# An antibody meets a FeoA-like domain, one mutant at a time

Let's begin with the surface our binder covers: a patch of short strands and loops, where small residues sit among histidines, acidic side chains, an arginine and a tyrosine. It belongs to a bacterial ferrous iron transporter FeoA-like domain-containing protein, and our binder is an antibody Fv. Every complex and every effect on binding here is computed rather than measured.

Here is the target: MSRLATGEHATILSFGGGRAVQNRLASLGFTPGVHVDMAQNYGFGPLIVTVRGTRVALGRGEAAQIMVRPRAE

And our starting design: VH: QVQLVQSGAEVKKPGASVKVSCKASGYTFTQFLIHWVRQAPGQGLEWMGRIAPRDGRTKYAPRLQDRVTMTRDTSTSTVYMELSSLRSEDTAVYYCARNTYPGGMAYWGQGTTVTVSS VL: DVVMTQSPLSLPVTLGQPASISCKSSQSLVDDEGNNYLHWFQQRPGQSPRRLIYKASNRDSGVPDRFSGSGSGTDFTLKISRVEAEDVGVYYCMQSIEDTKTFGQGTRLEIK

Here is the predicted structure of the unmutated complex.
Amino acid sequence: MSRLATGEHATILSFGGGRAVQNRLASLGFTPGVHVDMAQNYGFGPLIVTVRGTRVALGRGEAAQIMVRPRAE
Amino acid sequence: QVQLVQSGAEVKKPGASVKVSCKASGYTFTQFLIHWVRQAPGQGLEWMGRIAPRDGRTKYAPRLQDRVTMTRDTSTSTVYMELSSLRSEDTAVYYCARNTYPGGMAYWGQGTTVTVSS
Amino acid sequence: DVVMTQSPLSLPVTLGQPASISCKSSQSLVDDEGNNYLHWFQQRPGQSPRRLIYKASNRDSGVPDRFSGSGSGTDFTLKISRVEAEDVGVYYCMQSIEDTKTFGQGTRLEIK
């Protein structure tokens, strides 16, 4: 996820990281199969992602644990 | 304030290559994708591909994949599109365009005319 | 690739009258959240394209409110409620649901 530029969109595939990271991300609405939009990624600092119609702030470390498929099939 | 300024017109012979530049200003260069779109005389718009300036990640239109290369230089906030093995059918105006959130391609360069003739 | 089909390709309109442009996609452009990844562009004679509408129905800043977009899934419409002389040009739809972007063929709007 951390590699998505602002304005890109994707589908969540899987998570890296441990159980605590996965549980936290799931509680924020990040679950496999969910569509996400990158609302803000300057290439540094926190990201803002739209998920389930809500903007969620993520740290870059957290975002790097979210594996996505860009809608590039 | 967002500006995309492209390099000047080019005249090329068939079989040559052309490299068009697009200099971005007025925003954080690494934030947004840059797309390349071309338009042959009297024709519609054809998407050629895009580049992510942060890490150089590219995606090309399948028809052009074997001939197009997109690169960037973050120190000059410039993207490049190179098209090789030129044919007369490649005669077109070439545009760079920047994404926004939400939506695509809100900001466009002025266009670069590339003429391929023998 | 997603094929985008516009109709009509040529649209002569009397000043002050409404205009309507259709765009159809070979695949659905709506996601599971209801977002439609369809955008409209205007290209005036001799100019670069300009985005008018993003995500089917949202006008860009500075776009007159006589322009409106509607539709969902595979069928989309751009409407101009009262055509003005400055509206002459070619209108394109574009899908962004896939990483590979595609445009419709364009609709040339002319004043008759």

Numbering is sequential along each chain and follows no antibody scheme. Binder residues carry VH or VL; all others belong to the target. Each mutant is made from the running best, initially the starting design.

## 1. VL p.Asp32Leu

We start in CDR-L1, where VL Asp32 only grazes target Gly33 and His35. Set against the running best, the leucine mutant is indistinguishable in predicted binding. Leucine finds no lasting partner, so this position probably contributes little. We keep aspartate.

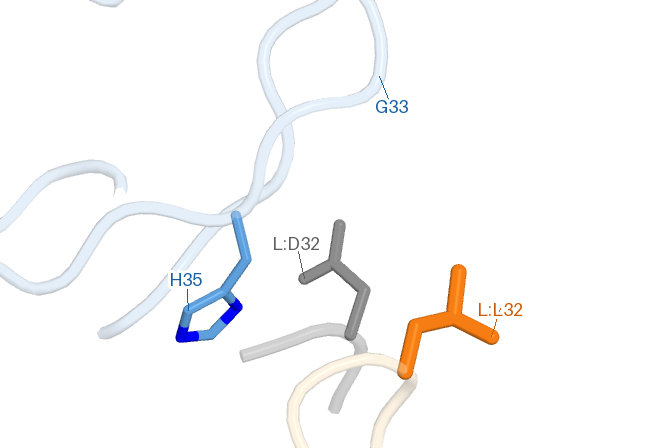
VL p.Asp32Leu near Gly33 and His35, with the old side chain gray, the new one orange and target residues blue. Each close-up shows one of several predicted models, with close polar atoms joined by dashes; a bond that most other predictions lack is treated as absent in the text.

## 2. VH p.Gln31Tyr

In CDR-H1, VH Gln31 lies against target Thr6 and Tyr42 and hydrogen-bonds to Thr6, including backbone to backbone. Tyrosine leaves the predicted hold far looser than the running best's. No reliable pose emerges, so we can only infer that a bulky ring disturbs this close fit. Glutamine stays.

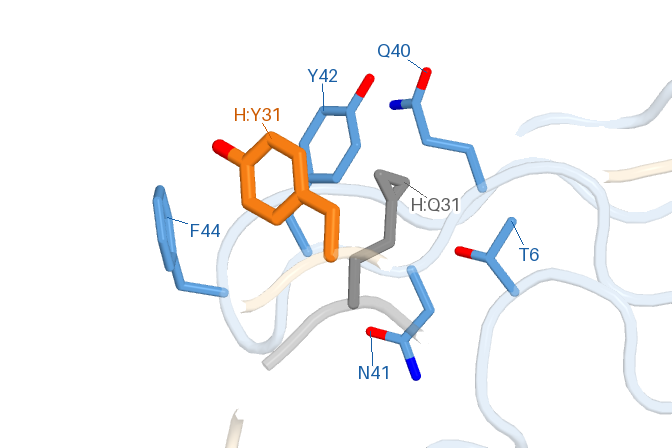
VH p.Gln31Tyr with target Thr6, Tyr42 and Phe44.

## 3. VH p.Arg54Asp

VH Arg54, in CDR-H2, rests on target Gly43, near the like charges of Arg3 and Arg60. With aspartate, the change in predicted binding is a large decrease. The pose is uncertain, although opposite charges should attract. Perhaps aspartate is too short and polar to cover Gly43, or sits poorly beside VH Asp55. We discard it.

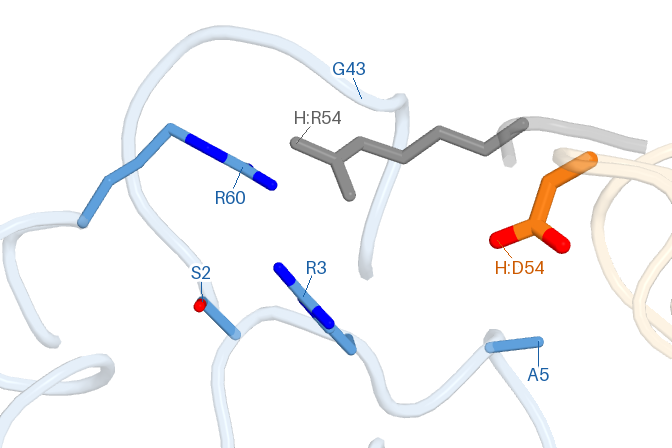
VH p.Arg54Asp with target Arg3, Gly43 and Arg60.

## 4. VH p.Leu33Trp

Back in CDR-H1, VH Leu33 fits against target Ala5 and Glu8. It seems from the prediction that the tryptophan mutant binds far less strongly than the running best. The binder cannot be placed with confidence; plausibly, the double ring needs more room than this spot offers. Leucine stays.

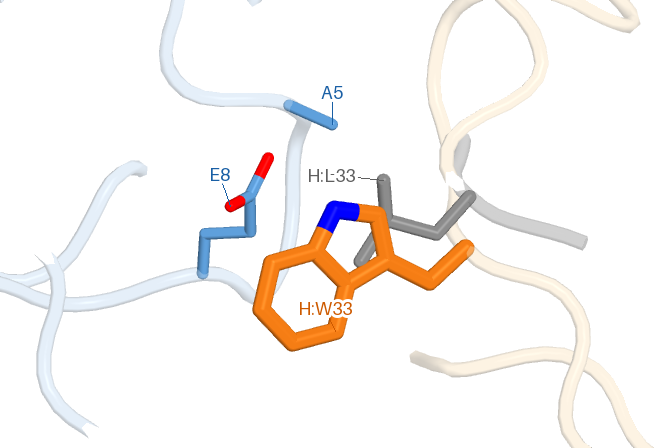
VH p.Leu33Trp with target Ala5 and Glu8.

## 5. VL p.Tyr37Ser

VL Tyr37, in CDR-L1, leans on target His9 and His35 and hydrogen-bonds to His35 and Asp37. After this mutation, we expect parity in affinity with the running best.

Serine makes no stable contact, and hydrogen bonds from other binder residues to Thr50, His35 and His9 disappear. A new salt bridge between VL Asp32 and target Arg71 may compensate, but the contacts don't fully explain the tie. We keep tyrosine.

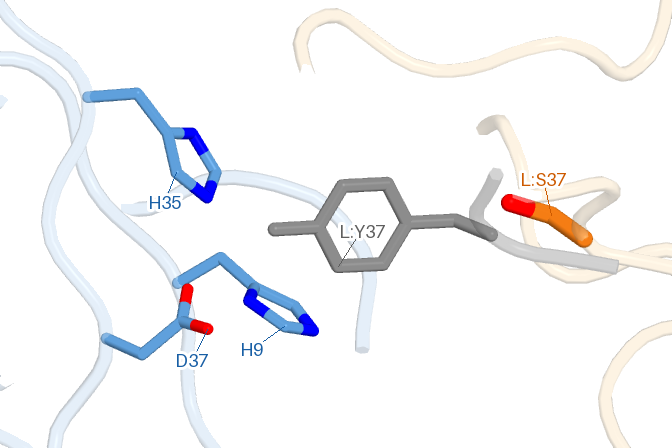
VL p.Tyr37Ser with target His9, His35 and Asp37.

## 6. VH p.Lys59Leu

VH Lys59, in CDR-H2, has no consistent contact with the target. Compared with the running best, the leucine mutant's computed binding is indistinguishable. Leucine doesn't engage the target either. VL hydrogen bonds to His35 and His9 drop out, suggesting that they are dispensable. Lysine stays.

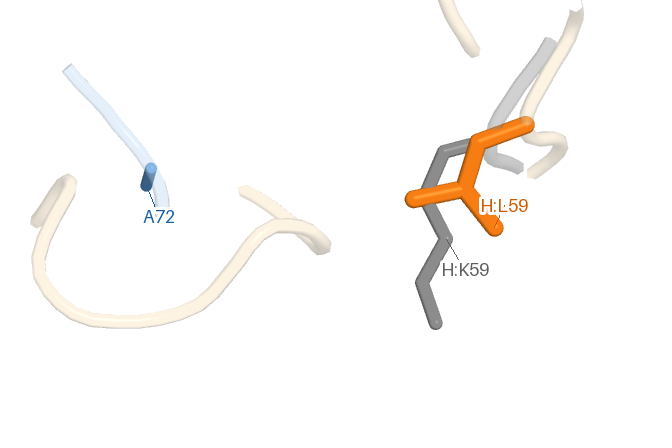
VH p.Lys59Leu with target Ala72.

## 7. VH p.Asp55Tyr / VL p.Asp99Trp

Now a pair: VH Asp55, in CDR-H2, forms a salt bridge with target Arg3, while VL Asp99, in CDR-L3, sits near the like charge of Glu8. Together, the mutations leave the modelled hold far looser, with no trustworthy pose. Losing the salt bridge is a plausible cause, but we cannot separate that from adding tryptophan. Neither is kept.

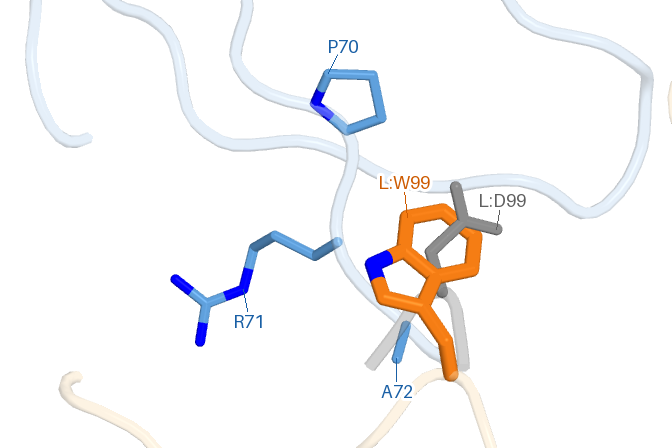
VL p.Asp99Trp with target Pro70, Arg71 and Ala72.

## 8. VH p.Gln31His

We return to VH Gln31, the partner of target Thr6 and Tyr42, with a smaller ring. The change in computed binding is a steep decrease, and the pose is unresolved. Since tyrosine fares similarly, this site may need a slender, flexible side chain. We keep glutamine.

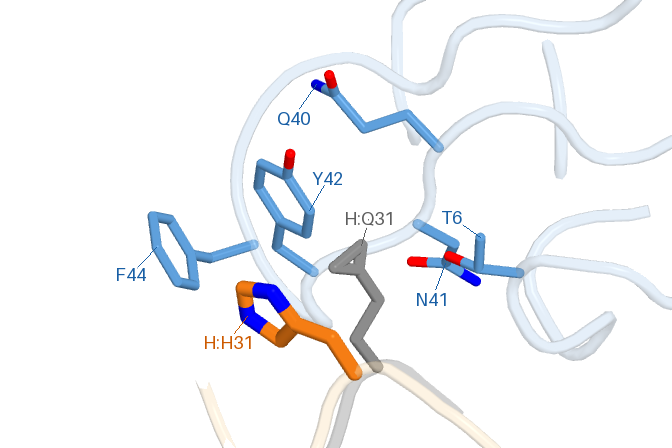
VH p.Gln31His with target Thr6, Tyr42 and Phe44.

## 9. VL p.Glu33Tyr

VL Glu33, in CDR-L1, just brushes target Arg52 and Gly53. The tyrosine mutant seems, as modelled, to bind about as strongly as the running best. Tyrosine lies against Arg52 and hydrogen-bonds to its backbone, but hydrogen bonds elsewhere to Thr50 and His35 are lost, perhaps cancelling the gain. Glutamate stays.

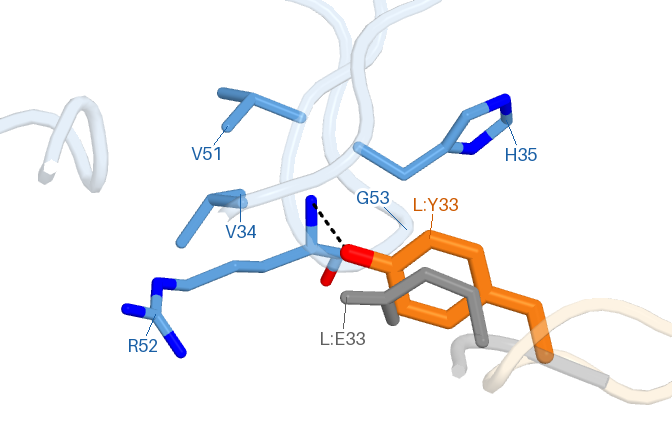
VL p.Glu33Tyr with target His35, Arg52 and Gly53.

## 10. VH p.Asp55Tyr / VL p.Glu98His

Here we replace VH Asp55, the salt-bridge partner of target Arg3, along with VL Glu98, which skims Arg71, Ala72 and Glu73 from CDR-L3. After these mutations, we expect a large loss in affinity relative to the running best. There is no dependable pose to read. Suspicion falls on the mutation shared with mutant 7, though neither pair isolates it. We discard both changes.

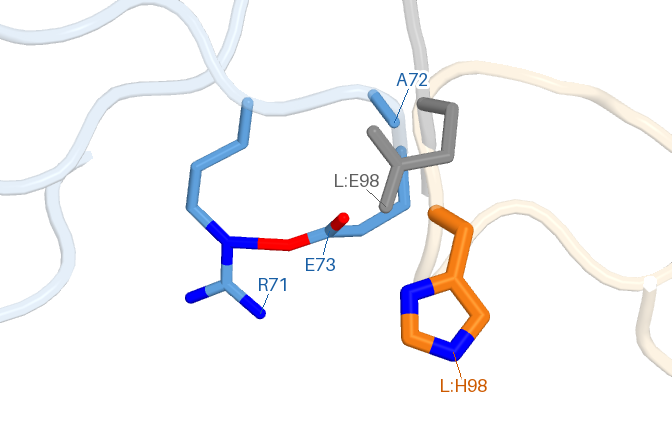
VL p.Glu98His with target Arg71, Ala72 and Glu73.

## 11. VH p.Thr30Ala

VH Thr30, in CDR-H1, hydrogen-bonds to the backbone of target Tyr42. Set beside the running best, the alanine mutant is equivalent in predicted binding. Alanine scarcely reaches Tyr42, while VL Glu33 gains a hydrogen bond to the backbone of target Gly53. The original bond may be minor, or its loss offset. Threonine stays.

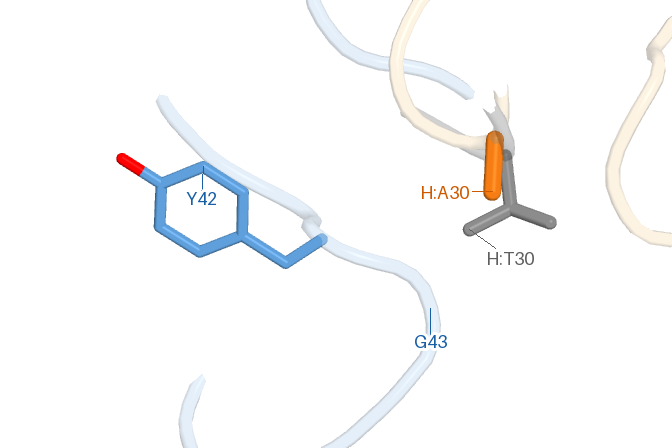
VH p.Thr30Ala with target Tyr42 and Gly43.

## 12. VH p.Arg54Met

Recall that VH Arg54 touches target Gly43, with the positive Arg3 and Arg60 nearby. Methionine leaves the predicted hold tighter than the running best's.

It nestles against both Asn41 and Gly43, although VL hydrogen bonds to His35 and His9 vanish. A long, neutral side chain probably relieves the repulsion while preserving packing that aspartate cannot supply. This becomes the running best.

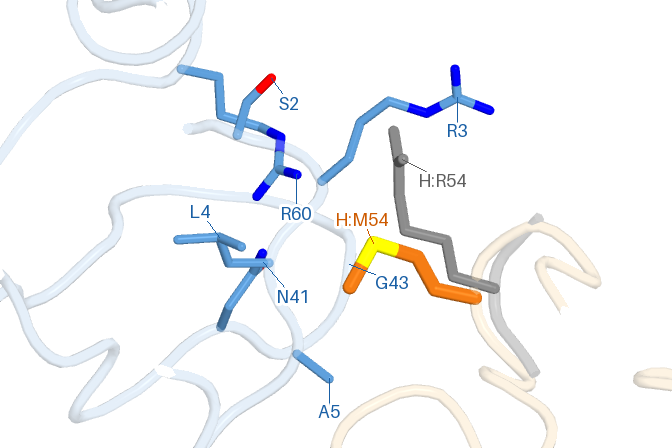
VH p.Arg54Met with target Arg3, Asn41, Gly43 and Arg60.

## 13. VH p.Asp55Tyr / VL p.Tyr37Lys

In this background, VH Asp55 still pairs with target Arg3, and VL Tyr37 rests on His9 alone. The change in predicted binding is a large decrease, with no convincing pose. Every pair containing VH p.Asp55Tyr fares badly, which points to the lost salt bridge or the added bulk, although lysine may contribute here. Neither mutation is kept.

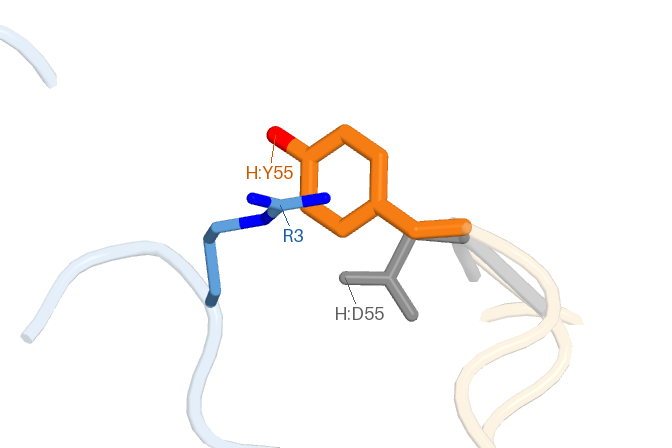
VH p.Asp55Tyr with target Arg3, the mutant laid onto the earlier design's pose.

## 14. VL p.Glu33Arg

In the running best, VL Glu33 now lies against target His35 and hydrogen-bonds to it. It seems from the prediction that the arginine mutant binds more strongly.

Arginine stays against His35 and adds a salt bridge to Asp37, though VH Tyr101 loses its contact with Thr6. The likely benefit is a positive charge facing an acidic residue, which neither glutamate nor tyrosine offers. We carry it forward.

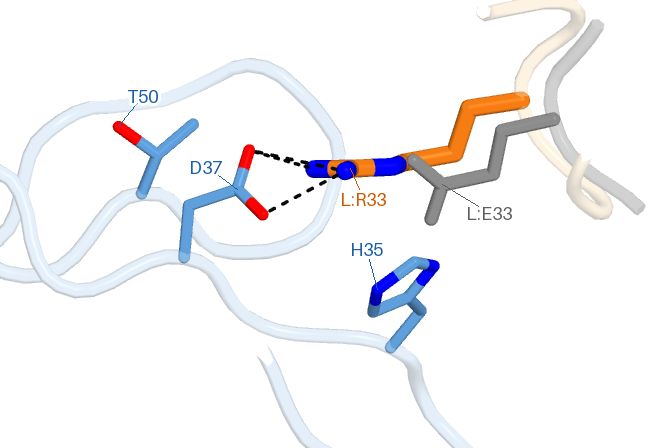
VL p.Glu33Arg with target His35, Asp37 and Thr50.

## 15. VL p.Glu98Asp / VL p.Asp99Ile

At the end of the target chain, VL Glu98 grazes Ala72 and Glu73, and VL Asp99 rests on Ala72. After both mutations, we expect parity in affinity with the running best.

VL Asp98 has no regular partner, and VL Ile99 only brushes Pro70 and Arg71. Elsewhere, VH His35 and VH Asn99 gain hydrogen bonds to target Glu73, while VH Tyr101 regains Thr6 but loses its bond to Thr50. These CDR-L3 positions appear peripheral, and we keep neither change.

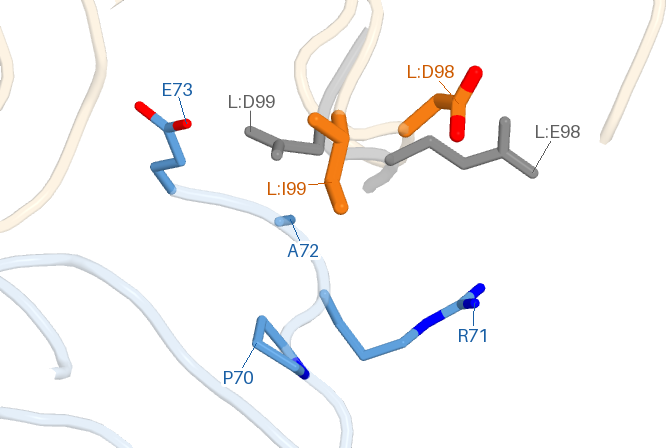
VL p.Glu98Asp / VL p.Asp99Ile with target Pro70, Arg71, Ala72 and Glu73.

## 16. VH p.Leu33Phe

We revisit VH Leu33, still seated on target Ala5 and Glu8. Set against the running best, the phenylalanine mutant is inferior in predicted binding.

The ring touches the same residues, while VH Tyr101 switches its hydrogen bond from Thr50 to Asp37. Those contacts don't settle the cause, but crowding would fit the steeper loss with the larger tryptophan. Leucine stays.

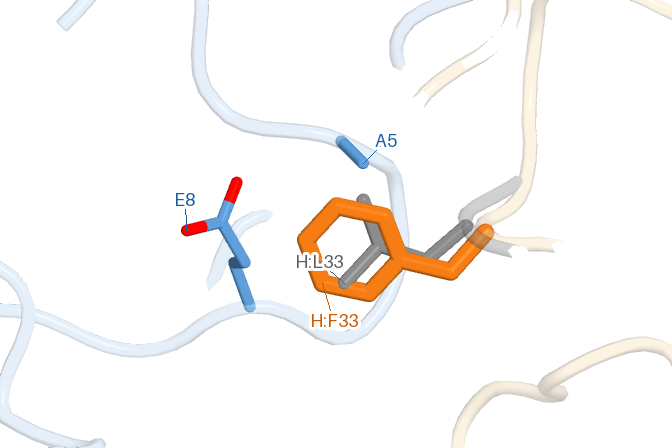
VH p.Leu33Phe with target Ala5 and Glu8.

## 17. VH p.Gln31Glu / VH p.Gly104Ile

VH Gln31 holds target Thr6 and Tyr42, whereas VH Gly104, in CDR-H3, makes no sustained contact. The pair leaves the modelled hold tighter than the running best's.

Glutamate preserves glutamine's contacts, probably because, unlike the rings, it has almost the same shape. Isoleucine adds packing against target Glu73. Meanwhile, VL Tyr37 gains a hydrogen bond to His9, and VH Tyr101 returns to Thr6 while losing its bond to Thr50. We cannot credit either mutation alone, and both are carried forward.

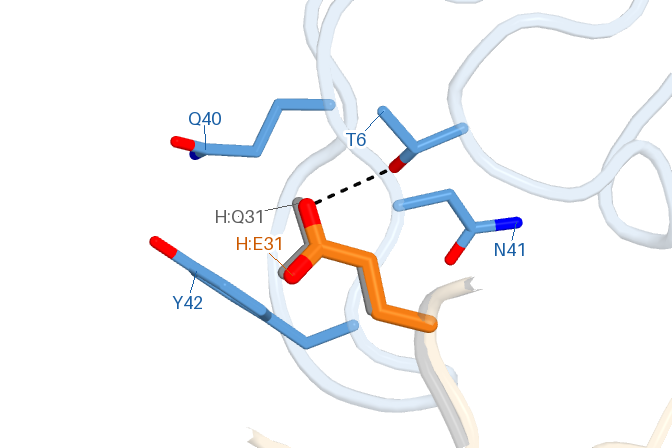
VH p.Gln31Glu with target Thr6, Gln40, Asn41 and Tyr42.

## The overall best and its lessons

The overall best combines VH p.Gln31Glu / VH p.Arg54Met / VH p.Gly104Ile / VL p.Glu33Arg. Its interface is modelled with confidence, and its predicted binding is far better than the starting design's.

Here is its sequence: VH: QVQLVQSGAEVKKPGASVKVSCKASGYTFTEFLIHWVRQAPGQGLEWMGRIAPMDGRTKYAPRLQDRVTMTRDTSTSTVYMELSSLRSEDTAVYYCARNTYPGIMAYWGQGTTVTVSS VL: DVVMTQSPLSLPVTLGQPASISCKSSQSLVDDRGNNYLHWFQQRPGQSPRRLIYKASNRDSGVPDRFSGSGSGTDFTLKISRVEAEDVGVYYCMQSIEDTKTFGQGTRLEIK

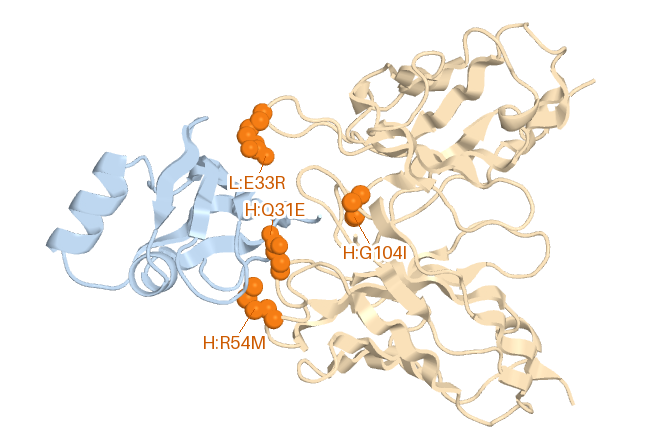
The whole final complex, with the target pale blue, the binder pale orange and side chains that differ from the start as orange spheres.

So what does this target want? The predictions favor a close fit of VH against the stretch from Arg3 to Glu8 and the loop around Tyr42. That means glutamine or glutamate at VH 31 against Thr6, leucine at VH 33 over Ala5 and Glu8, and a long, neutral methionine at VH 54. VH Asp55 and VH Arg57 supply matching charges for Arg3 and Glu8, and VH Tyr101 covers Thr6, Gly7 and Ala39, although VH 57 and VH 101 go untested.

Around that core, the predictions favor arginine at VL 33, facing Asp37, and, at least alongside VH Glu31, isoleucine at VH 104 against Glu73. They are largely indifferent to the single mutations tried at VH 30, VH 59, VL 32 and VL 37. They argue against rings at VH 31 and VH 33, aspartate at VH 54 and, on the evidence of pairs alone, trading the VH Asp55 salt bridge for tyrosine.